Interviewer: The target is a bacterial FAS1-like dehydratase domain-containing protein.

Target sequence: MSAIETIGTGFTWDELPVGRKFKTYGRTITEADIVNFISATGMLEVLFTNKEFLRDAGFDGRLVPGGQVFCMAEGLLFQTALQGVGVAFLNMELDIKGPTYAGDTIHVEVEVIESRPSKGKPGMGLVRTRNQVVKQDGSVVMIYTPLRLVKGRENLHA

Starting minibinder: GKKSIRVRINFDIKGAPNEDNEDDEAPKKSRSKAEVFIGDDDAPFSDDDLVKTYEVDDASSPAALAAFAFLALMEESRLQLALLLES

Modelled complex:
């Protein structure tokens, strides 16, 4: 009664049954995003810093590092479905399907493929999703399958 | 067919569950690692397609695990160029 409600909490594991599908809003990746990422991570490789090298190699624009696509896809989920509920990232398989360039808009389409109670963390669950990173033209540029320890309803705010 | 770059990452974090954590014992060969594969698009992961492995013995260090995952993703970025130039 006296507590102010926290809104925007993501899905608890009991809200993530096998077969549930959902997607995020899109986010446009800008040149500034690329500069910030490669500067912060040290990925100052000619693929990402030298437009003459890219032109000579036949790329269609400023290439987004594959690792940046993954991080930004995760960001779209962390601000939504994973907000306040993710406890641990355990493993994944990740498959690069194509390039992403500055100006592309990506979103994430998610299907829950495993969802089960954790034996070692009461009230929490182990959730694996199949995540597709999709560009504005519908093409899939990345598929990854993270396994996460996810809070249950009883674990919120703990 | 078309080649793809694939990465498999597994963290061996003390006290955290994993895919095989049905008791308190760590999985066999419990090391955090990142594996990079180059194989046919849509094919299952195959050990024959493995091109690079990064391993970290100190699984209790979150910073080392983050750097480890970052190194695997950097190797993936270098391989993107090789695949595009072969097309």
């Amino acid at each position: 009664m006296s507590a102010i409600e926290t809104i925007g909490t993501g899905f608890t594991w009991d809200e993530l049954p096998v077969g549930r599908k959902f997607k995020t809003y899109g986010r446009t990746i800008t040149e500034a995003d690329i500069v910030n990422f490669i500067s912060a991570t040290g990925m100052l490789e000619v693929l990402f810093t030298n437009k003459e090298f890219l032109r000579d190699a036949g790329f269609d624009g400023r290439l987004v590092p594959g690792g940046q696509v993954f991080c930004m896809a995760e960001g779209l989920l962390f601000q939504t479905a994973l907000q306040g509920v993710g406890v641990a990232f355990l493993n994944m398989e990740l498959d690069i399907k194509g390039p992403t360039y500055a100006g592309d808009t990506i979103h994430v389409e998610v299907e829950v493929i495993e969802s089960r109670p954790s034996k070692g963390k009461p009230g929490m669950g182990l959730v694996r999703t199949r995540n597709q990173v999709v560009k504005q033209d519908g093409s899939v540029v990345m598929i990854y399958t993270p396994l996460r320890l996810v809070k249950g309803r009883e674990n919120l705010h703990a | 067919g078309k080649k793809s770059i694939r990465v498999r990452i597994n963290f061996d974090i003390k006290g955290a569950p994993n895919e095989d954590n049905e008791d308190d014992e760590a999985p066999k060969k419990s090391r955090s690692k990142a594996e990079v594969f180059i194989g046919d698009d849509d094919a299952p992961f195959s050990d024959d397609d493995l091109v690079k492995t990064y391993e970290v013995d100190d699984a209790s260090s979150p910073a080392a695990l983050a750097a480890f995952a970052f190194l695997a993703l950097m190797e993936e970025s270098r391989l993107q160029l090789a695949l595009l130039l072969e097309s």

Designer: All structures here are computed, so every effect on binding is a prediction rather than a measurement.

Interviewer: Does I5→V + L81→Y damage binding?

Designer: It doesn't; predicted binding is stable, and the start remains the incumbent. On the binder's first strand, V5 loses isoleucine's packing and backbone hydrogen bond with target I96. On its helix, Y81 trades target F53 and F59 for L63, P99 and a hydrogen bond to V64's backbone. Gains and losses may cancel.

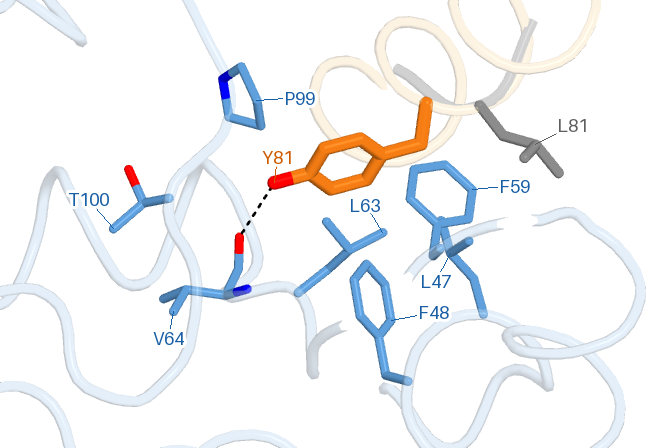
L81→Y near target L47, F59, V64 and P99, with the old side chain gray, the new orange and target residues blue. In every panel, a dashed line is a polar contact in that particular model; the text follows the consensus of the predictions, so the two can differ.

Interviewer: Is the R8→M + I9→N design a weaker or stronger partner?

Designer: Weaker, the predictions suggest. In the incumbent, R8 lies against target E93, while I9 packs and pairs backbones with target M92. The variant cannot be placed reliably, so its contacts are unknown, though polar asparagine may poorly replace hydrophobic isoleucine.

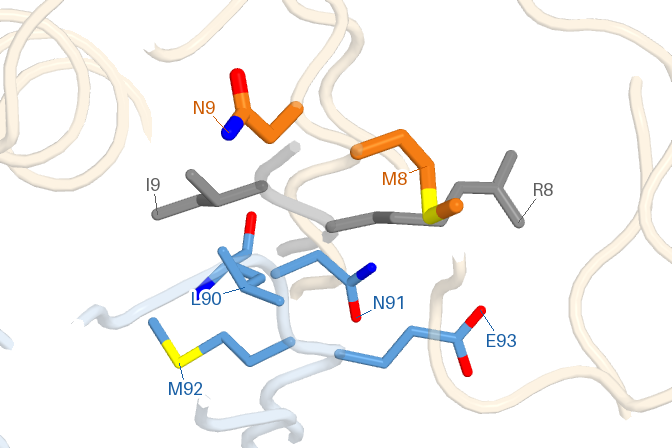
R8→M + I9→N overlaid on the incumbent's pose, beside target M92 and E93.

Interviewer: Help me understand how N10→H + D41→M affects recognition.

Designer: Modelled recognition looks essentially the same. H10 meets target N91, as asparagine does. In a binder loop, M41 gives up a salt bridge with target K97 but also removes a negative charge near target D95, possibly an even trade.

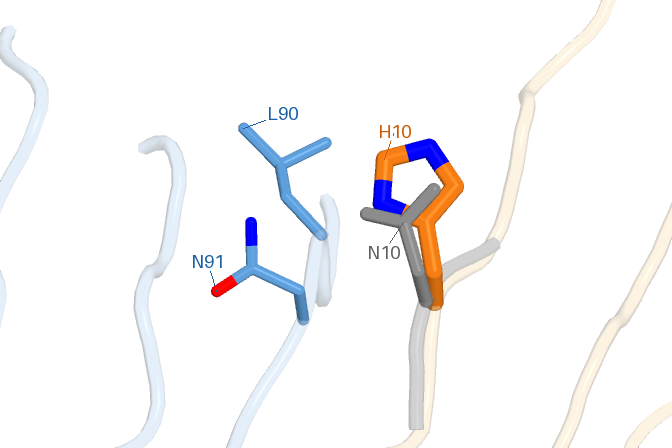
N10→H beside target L90 and N91.

Interviewer: Rate F45→W + E76→A + L81→Y as positive, negative or null for affinity.

Designer: Positive, by prediction, and this becomes the incumbent. The larger W45 reaches target L94 as well as E93, while A76 largely withdraws from target I96. Y81 nestles among target L47, F48, F59, L63, V64 and P99, hydrogen bonding to the V64 and T100 backbones. A ring with a hydroxyl plausibly suits that pocket, but no single replacement can take the credit.

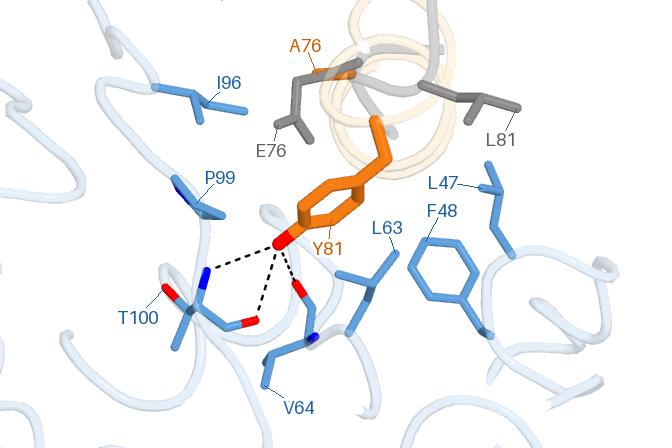
E76→A + L81→Y with target L47, F48, V64, I96 and T100.

Interviewer: Assess whether F68→P + F70→L damages binding.

Designer: It doesn't; predicted binding improves greatly, and both carry forward. Binder position 68 has no lasting target contact before or after, and binder L70 loses phenylalanine's contact with target T41. The contacts don't explain this gain.

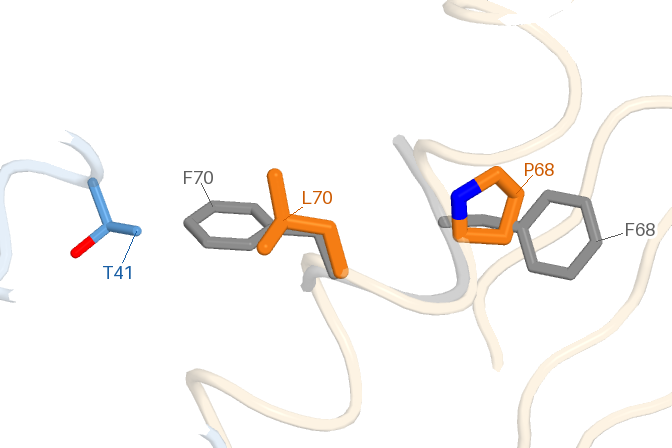
Binder F68→P + F70→L with target T41.

Interviewer: Does V7→I + Q80→F make a weaker or stronger partner?

Designer: Weaker, as modelled. I7 keeps its backbone bond to target L94 and adds packing there. F80 spreads along target I96 through P99 but forfeits glutamine's hydrogen bond to the backbone of target G66. Extra hydrophobic contact may not repay that loss.

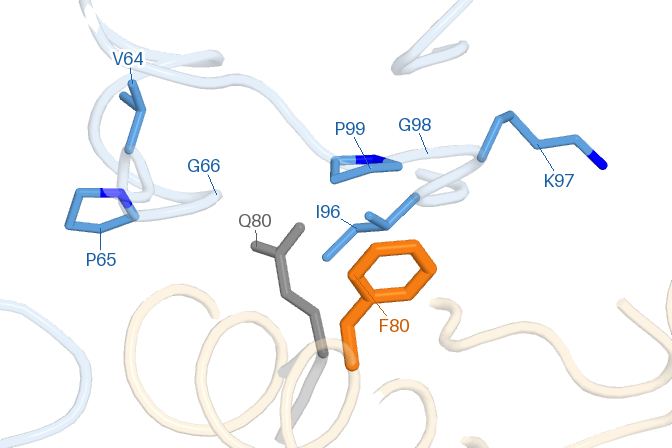
Q80→F near target G66 and I96 through P99.

Interviewer: What does R6→K + V7→I do to recognition?

Designer: Predicted recognition suffers badly. K6 still touches target D95 but lacks arginine's salt bridge, and I7 again presses on target L94. Binder Y81 also loses target F59 and V64, suggesting that strand changes can unsettle the helix.

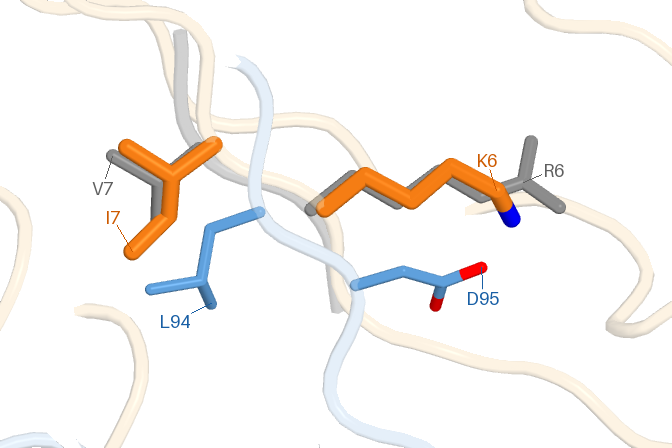
R6→K + V7→I beside target L94 and D95.

Interviewer: Is F11→W + L85→F positive, negative or null for affinity?

Designer: Strongly negative, by prediction. W11 keeps target F89 and the backbone bond to L90, but no longer packs against L90. F85 leaves target F53 and F59 for A57, and binder Y81 loses target F48 and F59. The larger rings may fit poorly.

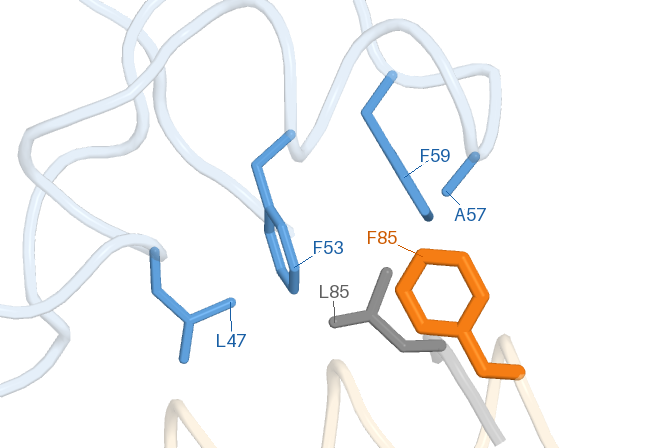
L85→F near target F53, A57 and F59.

Interviewer: Does D41→W + W45→P harm binding?

Designer: It doesn't; computed binding is stable, and the incumbent stays. W41 rests against target K97 in place of the salt bridge, while P45 lets go of target E93 and L94. Binder S4 and R6 lose their polar bonds to target D95. The contacts don't explain why so much loss is tolerated.

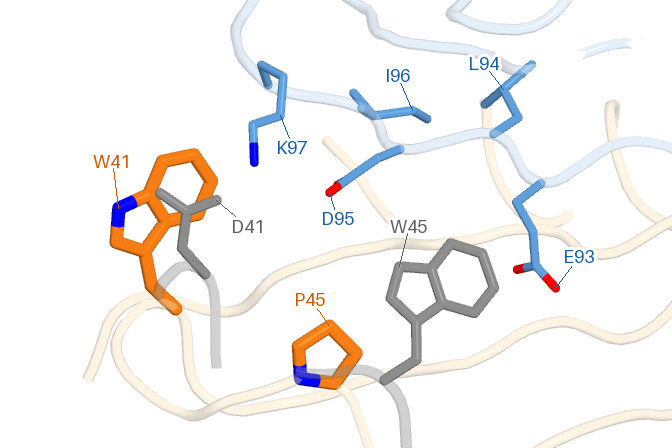
D41→W + W45→P along target E93 through K97.

Interviewer: Is R8→P + E19→W a weaker or stronger partner?

Designer: Far weaker, the predictions indicate. Where E19 only grazes target R116, W19 reaches target L90, K121, L126 and L149. But P8 loses arginine's packing and salt bridge with target E93, and binder W45 disengages. Proline restricts the backbone and lacks an amide hydrogen, so it may distort the strand.

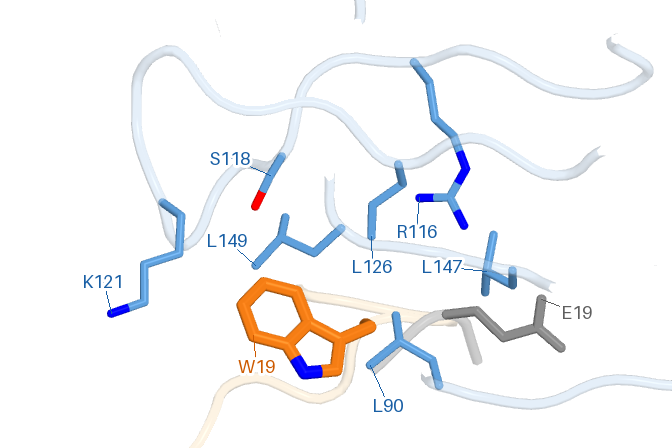
E19→W among target L90, R116, K121, L126 and L149.

Interviewer: I wonder how A76→I + Y81→L + L85→Y affects recognition.

Designer: Modelled recognition suffers greatly. I76 gains packing with target I96, but L81 exchanges tyrosine's hydrogen bonds and broad contacts for just target L47 and F53. Y85 loses target F59 and only skims F53. A poorer fit to this hydrophobic patch is a plausible cause.

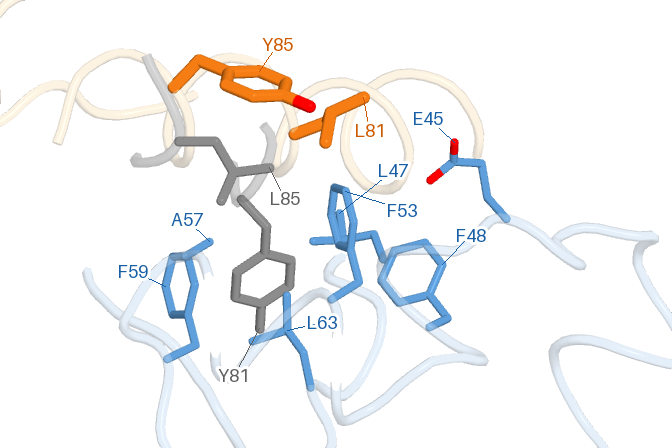
Y81→L + L85→Y near target L47, F48, F53 and F59.

Interviewer: How would you rate E19→S + L85→W for affinity?

Designer: Null, by prediction, so neither is kept. S19 turns a glancing contact with target R116 into a backbone hydrogen bond, while W85 loses target F53 and F59. Leucine's contacts there may be dispensable, or their loss offset.

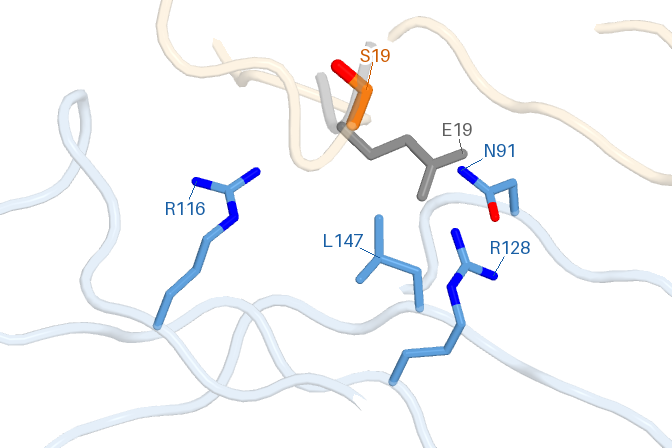
E19→S near target R116, R128 and L147.

Interviewer: Assess whether V7→L + L73→Q damages binding.

Designer: It does; predicted binding suffers severely. L7 adds packing against target L94, while polar Q73 leaves the target's F70 ring for G67. Binder S77 loses its hydrogen bond to target G67. Strand crowding or lost hydrophobic contact could be responsible.

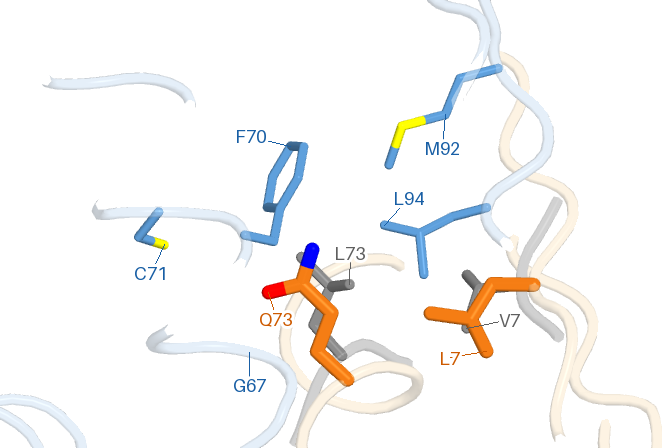
V7→L + L73→Q with target G67, F70 and L94.

Interviewer: Is the E19→D + D41→E design weaker or stronger?

Designer: Apparently neither, as modelled, so the incumbent stays. Both loop replacements conserve charge. Binder position 19 still just brushes target R116, and E41 loses both the attraction to target K97 and the likely repulsion from D95.

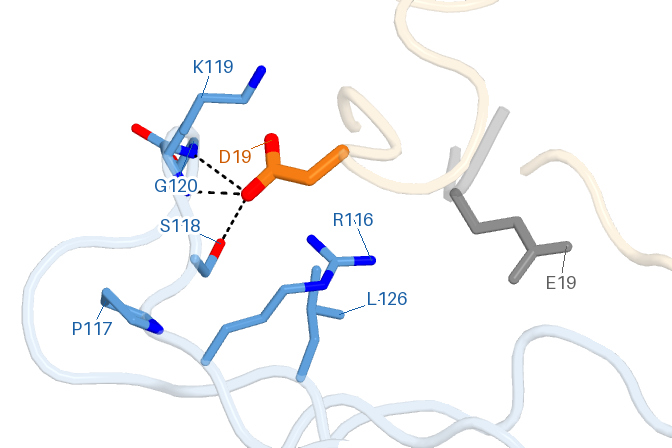
E19→D near target R116 through G120, with the incumbent overlaid on the new pose.

Interviewer: How does I5→V + A82→L affect recognition?

Designer: Predicted recognition improves, and both are kept. V5 sheds packing against target I96 but here retains the backbone bond. L82, like alanine, hardly reaches target L47. Binder D41 gains a backbone hydrogen bond to target K97, though the contacts offer no clear explanation.

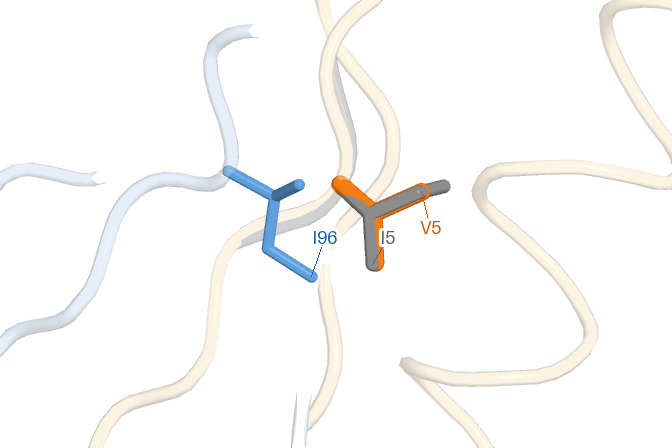
I5→V beside target I96.

Interviewer: Which design ranks best overall?

Designer: The one carrying I5→V + F45→W + F68→P + F70→L + E76→A + L81→Y + A82→L. It ranks far above the start, with a confidently predicted interface.

Its sequence: GKKSVRVRINFDIKGAPNEDNEDDEAPKKSRSKAEVFIGDDDAPWSDDDLVKTYEVDDASSPAALAAPALLALMEASRLQYLLLLES

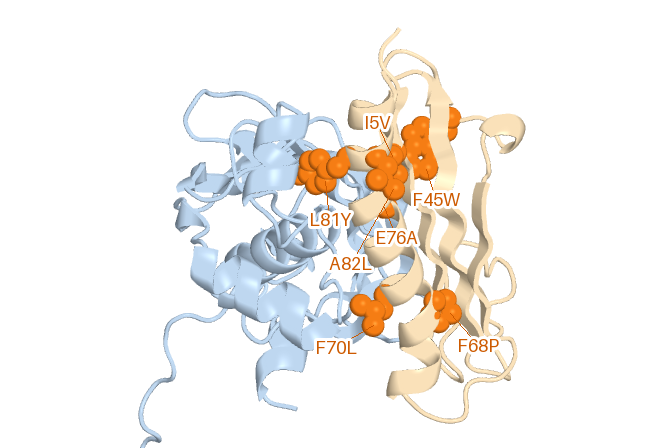
The final complex, with the target pale blue, the binder pale orange and side chains that differ from the start as orange spheres.

Interviewer: What does this target want from a binder?

Designer: The predictions favor a strand whose positions 5, 7, 9 and 11 pair backbones with target I96, L94, M92 and L90. Binder R6 and R8 meet the target's acidic D95 and E93, while hydrophobic I9 and F11 supply the strand's packing.

On the binder's helix, they favor tyrosine at 81, combining hydrophobic contact with hydrogen bonds to target V64 and T100. Leucines at 73 and 85 meet target F70 and F59, polar S77 and Q80 bond to the target backbone around G66, and R78 pairs with target E45. Binder P68 and L70 are favored together for unclear reasons, while loop positions 19, 41 and 45 look more tolerant.

Because the replacements come in groups, the cautions are inferences. The predictions argue against enlarging binder V7 or F11, putting proline in the strand, making positions 9 or 73 polar, or giving up the hydrogen bonding of Q80 and Y81.